The target is an SCP2 domain-containing protein from Chloroflexota.

Target sequence: MSIPFATPEWVAAFKDAINASAAYREAAKTWEGDFWFIVEPEAGQPDRERKLMYLDLWHGECREAFLAQDESERNPEFRIWAPAKNWRRVINREIDPIKALMTNQLRLKGNFAKIMRSVRAAQELVLCAASVPTQFD

Starting nanobody, numbered sequentially along the chain: QVKLQESGGGLVQPGESLTLSCAVSVRLTSNTATGWYRQAPGKQREMVASILLSRGTYYLDSVKGRFTVSRDNTKNTVKLQMNSLKPEDTAIYYCNALTLSWGRNGDYWGQGTQVTVSS

All structures and binding outcomes here are predictions drawn from modelled interfaces, not measurements.

## Ala33Phe/Ser54Arg

The binder's Ala33, in CDR1, rests against target Met102, with which Ser54, in CDR2, shares a backbone hydrogen bond. Benchmarked against the starting design, Ala33Phe/Ser54Arg ranks about equally for predicted binding and is not kept. Phe33 adds contact with target Lys99 and Arg54 with Thr103, but the binder's Leu52, Leu98 and Leu100 each lose a hydrophobic contact, perhaps cancelling the gain.

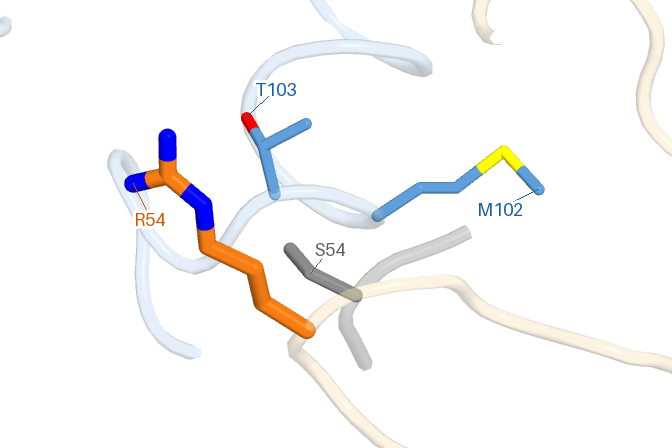
Ser54Arg beside target Met102 and Thr103, with the old side chain gray, the new one orange and target residues blue. The close-ups each come from a single predicted structure, whose polar contacts are dashed; a bond that most other predictions lack is treated as absent in the text.

## Arg55Lys/Gly103Asp

Arg55, in CDR2, lies against target Met102 and Phe112 and shares a backbone hydrogen bond with the former; Gly103, in CDR3, grazes target Gln123. Arg55Lys/Gly103Asp makes for a better predicted binder and becomes the incumbent. Lys55 has no lasting contact, and the binder's Ser54 loses its bond, but Asp103 and Trp102 gain backbone hydrogen bonds to target Arg120. Firmer CDR3 anchoring may outweigh the CDR2 losses, although neither replacement can be credited separately.

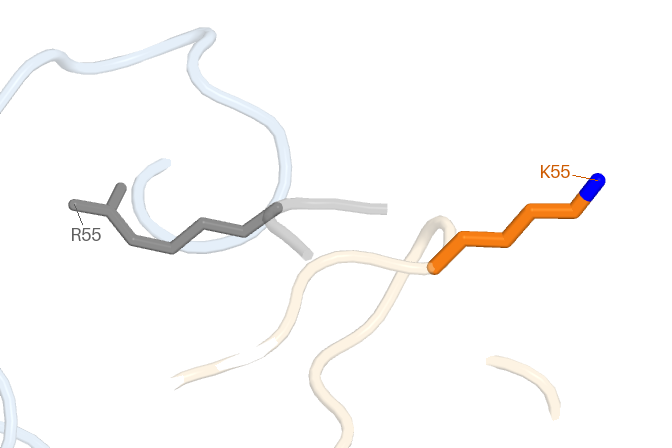
Arg55Lys, with the old binder superimposed on the new pose.

## Thr34Ala

Thr34, in CDR1, has no persistent target contact. In the Thr34Ala variant, predicted recognition of the target is better, and it becomes the incumbent. Ala34 makes no contact either, but the binder's Ser30 gains a backbone hydrogen bond to target Lys99, Leu52 trades target Phe112 for Lys99, and Leu53 loses contacts. The effect seems indirect, perhaps a resettling of the loops.

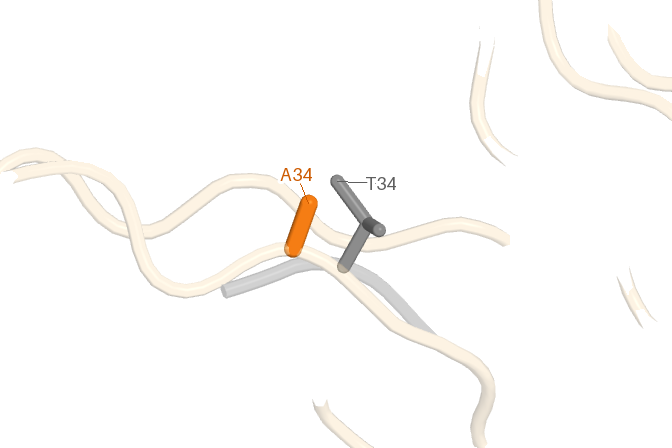
Close-up of Thr34Ala.

## Gly56Gln/Leu98Tyr

Gly56, in CDR2, brushes target Met102, while Leu98, in CDR3, sits against target Met116 and Val119. Gly56Gln/Leu98Tyr yields a binder predicted to grip far less firmly than the incumbent, and is discarded. Gln56 meets target Met102 and Thr103, and Tyr98 keeps the leucine's partners, so the contacts do not explain the loss. The bulkier ring may fit poorly, but either replacement could be responsible.

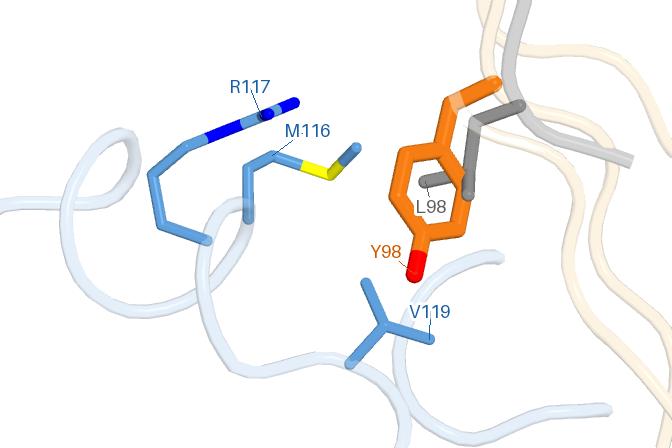
Leu98Tyr beside target Met116, Arg117 and Val119.

## Ser101Asp

Ser101, in CDR3, forms a backbone hydrogen bond to target Gln123. Ser101Asp may render the binder far less potent than the incumbent, according to the prediction, and is rejected. The pose shifts, leaving Asp101 only grazing target Lys99. CDR2 gains contacts, but the binder's Ser30 releases Lys99 and its Tyr37 releases target Arg117. A negative charge may be hard to accommodate in this part of the loop.

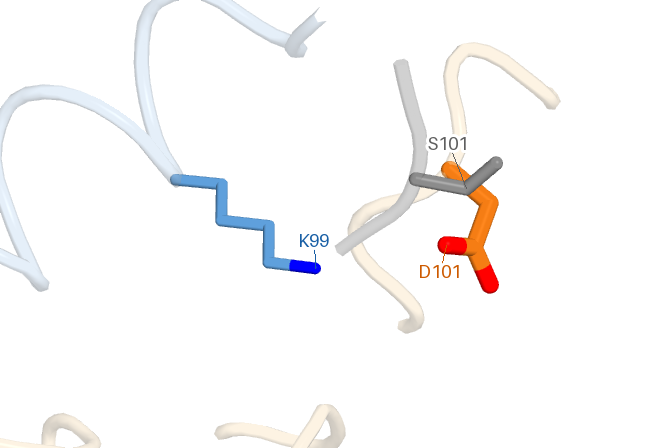
Ser101Asp near target Lys99, with the old binder superimposed on the new pose.

## Gly56Val

Gly56 makes only glancing contact with target Met102. With Gly56Val, predicted target engagement is comparable to that of the incumbent, which stays. Val56 finds no stable partner; the binder's Thr57 reaches Met102, while Leu52 and Leu98 each lose a contact. The position appears peripheral enough to tolerate a branched side chain.

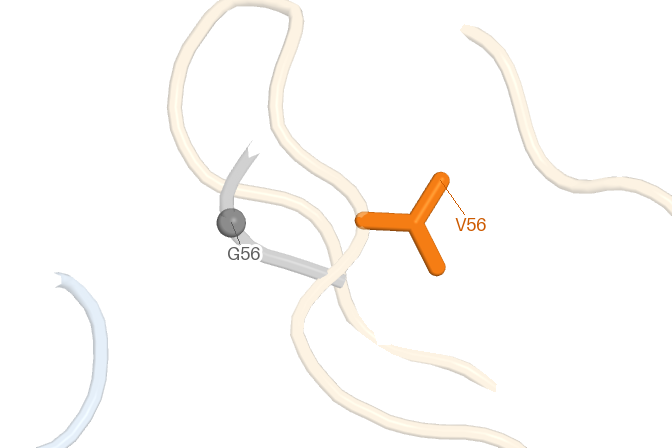
Gly56Val, with the old binder superimposed on the new pose.

## Ser30Glu/Ala33Lys

In CDR1, Ser30 forms a backbone hydrogen bond to target Lys99, and Ala33 skims target Met102 and Met116. Benchmarked against the incumbent, Ser30Glu/Ala33Lys ranks far lower for predicted binding and is dropped. No reliable pose emerges. Burying a lysine's charge against methionines would plausibly be costly, though Glu30 may contribute too.

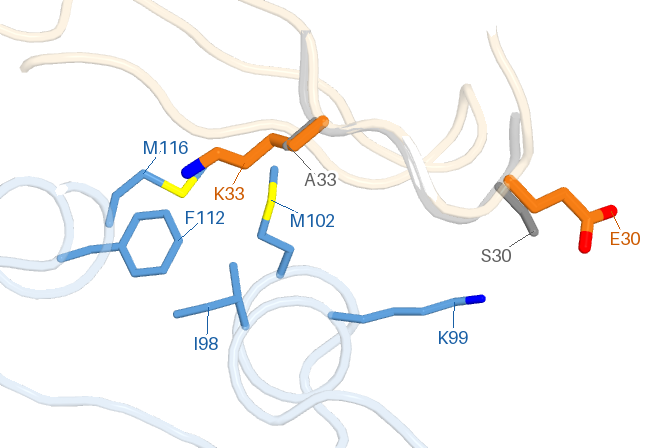
Ser30Glu/Ala33Lys, superimposed on the earlier pose, with target Ile98, Lys99, Met102, Phe112 and Met116.

## Ala33Val

Ala33 only just reaches target Met102 and Met116. Against this target, Ala33Val makes for a better predicted binder and takes over as incumbent. Val33 packs against Met102, although the binder's Tyr37 loses target Arg117 and its Leu98 loses target Met116. Two extra methyl groups probably fill nonpolar space that alanine leaves open.

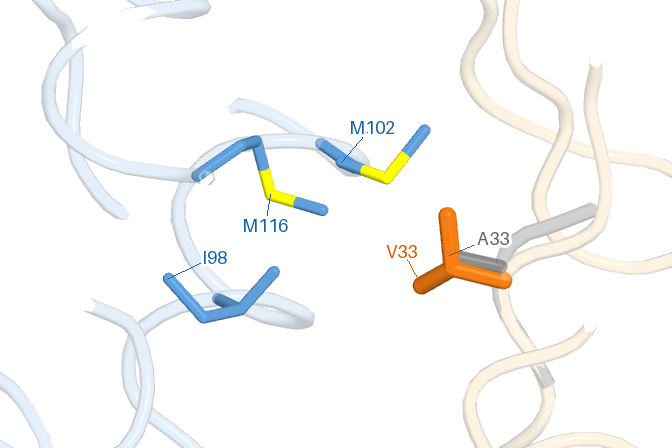
Ala33Val beside target Ile98, Met102 and Met116.

## Leu100Lys

Leu100, in CDR3, nestles against target Asp96, Ile98 and Lys99. In the Leu100Lys variant, predicted recognition is far poorer, and the incumbent stands. Lys100 has no lasting contact, the hydrogen bonds to target Lys99 rearrange, and the binder's Trp102 loses its bond to target Arg120. Despite the nearby aspartate, the site seems to need nonpolar packing.

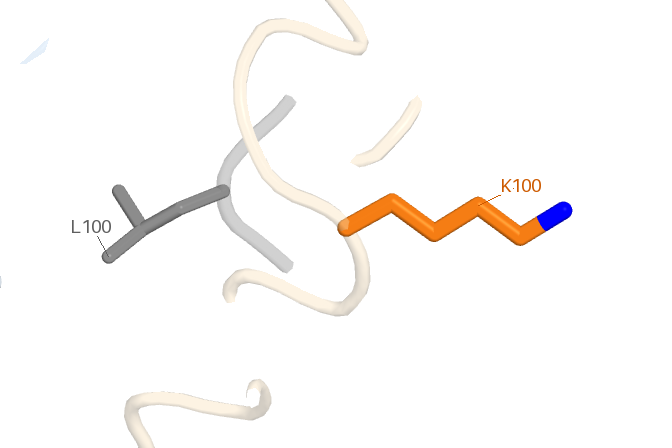
Leu100Lys, with the old binder superimposed on the new pose.

## Gly56Ala

Gly56 sits at the fringe of target Met102. Gly56Ala yields a binder predicted to grip about as firmly as the incumbent, and is not adopted. The new methyl group meets target Thr103, apparently too small a gain to matter at a position also indifferent to valine.

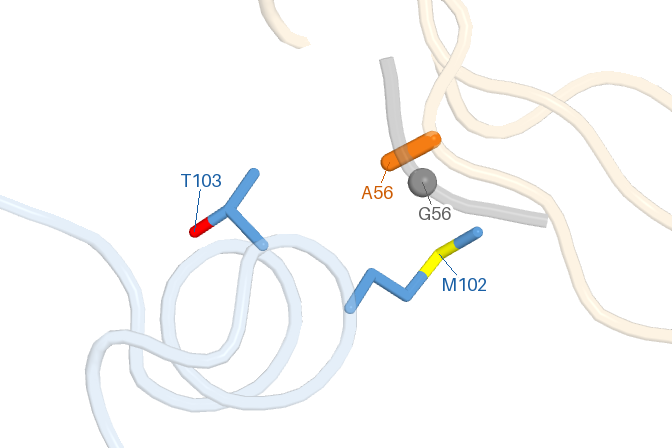
Gly56Ala beside target Met102 and Thr103.

## Ser101Thr

In the present incumbent, Ser101 lightly touches target Arg120 and Gln123. Ser101Thr may leave the binder about equally potent, as modelled, so serine stays. Thr101 forms a backbone hydrogen bond to Gln123 and retains a small, neutral, hydroxyl-bearing side chain, which may be why it is tolerated.

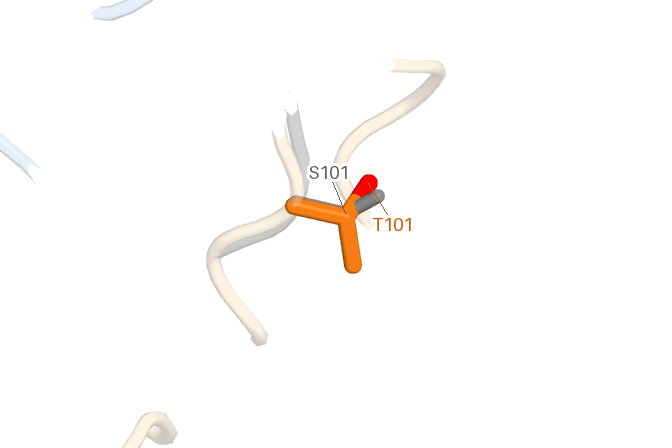
Close-up of Ser101Thr.

## Lys55Gln

Lys55, in CDR2, has no consistent partner on the target. With Lys55Gln, predicted engagement is comparable to that of the incumbent, which is retained. Gln55 merely brushes target Met102, suggesting that the positive charge here contributes little.

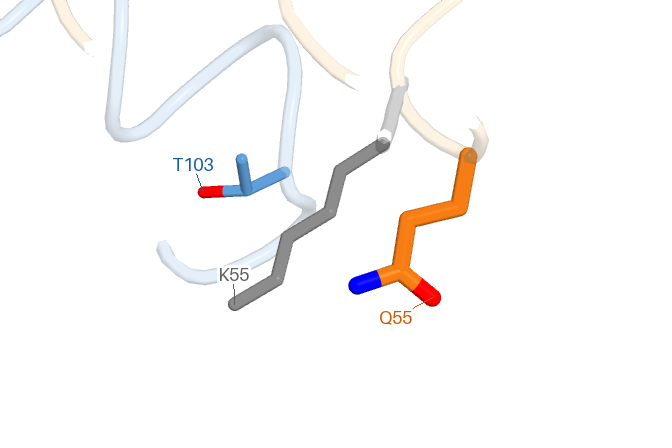
Lys55Gln near target Thr103.

## Ser101Val

Ser101 lies in marginal contact with target Arg120 and Gln123. Benchmarked against the incumbent, Ser101Val ranks lower for predicted binding and is set aside. Val101 makes the same faint contacts, which therefore cannot explain the decline. Since valine resembles the tolerated threonine in shape but lacks its hydroxyl, neutral polarity probably matters here.

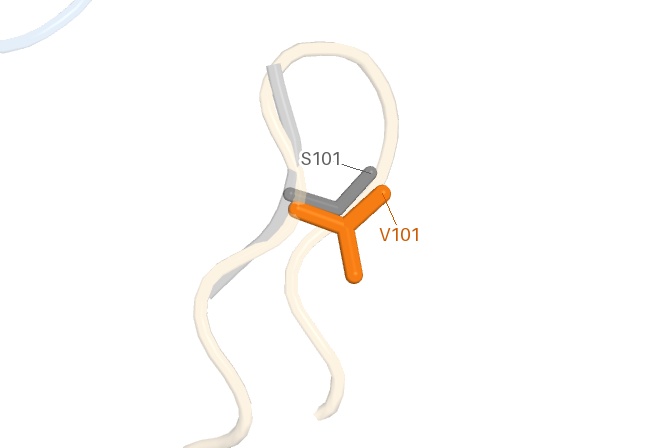
Close-up of Ser101Val.

## Ile51Tyr/Trp102Ile

Ile51, in CDR2, grazes target Met102. The binder's Trp102, in CDR3, packs among target Arg93, Asp96, Pro97, Gln123, Val126 and Leu127, and makes hydrogen bonds to the Arg93 backbone and, through its own backbone, to Arg120. Ile51Tyr/Trp102Ile makes for a far worse predicted binder and is rejected. In a different pose, Ile102 holds no stable contact and Tyr51 only skims target Phe112. Losing the broad, hydrogen-bonding indole ring is the likelier cause, though the pairing leaves this unproven.

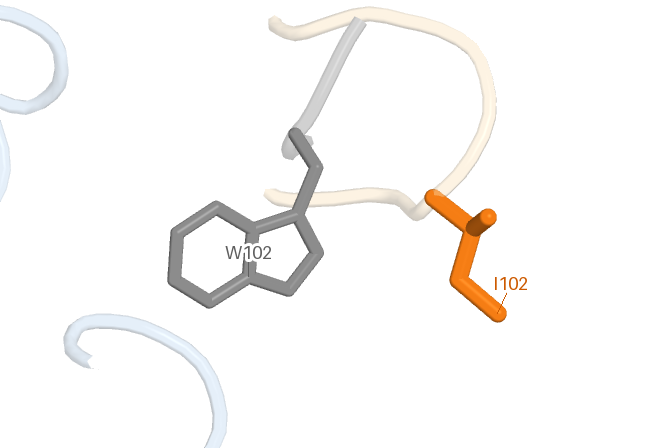
Trp102Ile, with the old binder superimposed on the new pose.

## Leu100Asn

Leu100 lies against target Asp96, Ile98 and Lys99. In the Leu100Asn variant, predicted recognition is far poorer, so leucine remains. Asn100 forms hydrogen bonds to target Asp96 and Gln123, and the binder's Ser101 gains a backbone bond to Gln123. These apparently cannot compensate for lost hydrophobic packing, in agreement with the lysine result.

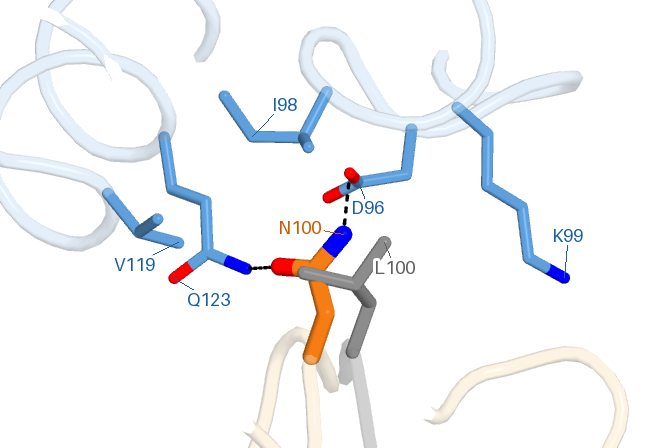
Leu100Asn among target Asp96, Ile98, Lys99, Val119 and Gln123.

## Ser50Arg

Ser50, in CDR2, makes slight contact with target Met102 and Phe112. Ser50Arg yields a binder predicted to grip far less firmly, and the incumbent is kept. The complex cannot be modelled with confidence, probably because a long, charged side chain has no room against this nonpolar patch.

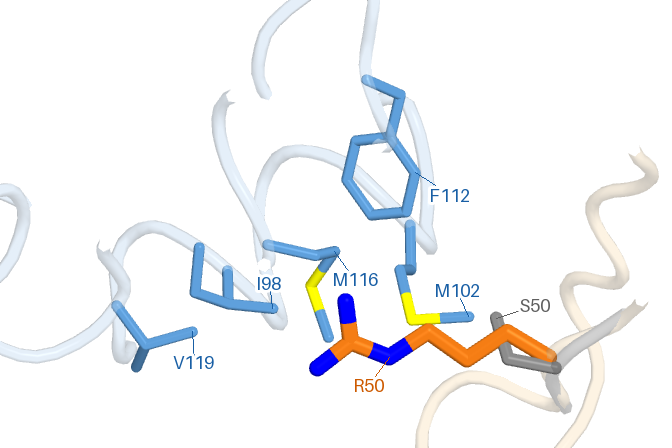
Ser50Arg, superimposed on the earlier pose, with target Ile98, Met102, Phe112, Met116 and Val119.

## The final design

The best design carries Ala33Val/Thr34Ala/Arg55Lys/Gly103Asp. Its interface is modelled confidently, and its predicted binding is far better than that of the starting nanobody.

Final sequence: QVKLQESGGGLVQPGESLTLSCAVSVRLTSNTVAGWYRQAPGKQREMVASILLSKGTYYLDSVKGRFTVSRDNTKNTVKLQMNSLKPEDTAIYYCNALTLSWDRNGDYWGQGTQVTVSS

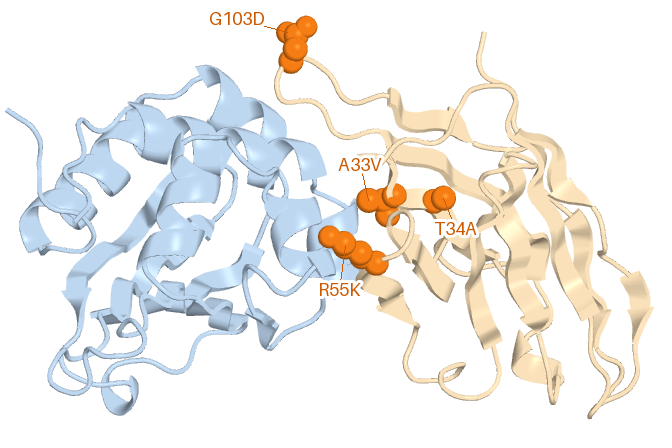
The final complex, with the target pale blue, the binder pale orange and side chains that differ from the start as orange spheres.

The predictions favor a binder that covers the target's nonpolar helical surface with well-fitted hydrophobic side chains. In CDR3, this means leucine at position 100 against target Ile98 and, on less direct evidence, tryptophan at 102 near target Pro97, Val126 and Leu127, and leucine at 98 against target Val119. The binder's Val33 and Leu52 cover target Met102, while its Met47 and Tyr58 meet target Phe112. Hydrogen bonds complete the interface, from the binder's Ser30 and Asn31 to target Lys99, and from its Trp102 and Asn105 to target Arg120 and Gln123, respectively.

Elsewhere on the binder, the predictions favor alanine at 34, a small residue at 50, and serine or threonine at 101, while 55 and 56 tolerate modest changes. They disfavor polar or charged side chains at 100, aspartate or valine at 101, arginine at 50 and possibly lysine at 33. Added hydrogen bonds appear to be a poor exchange for hydrophobic packing at the heart of this interface.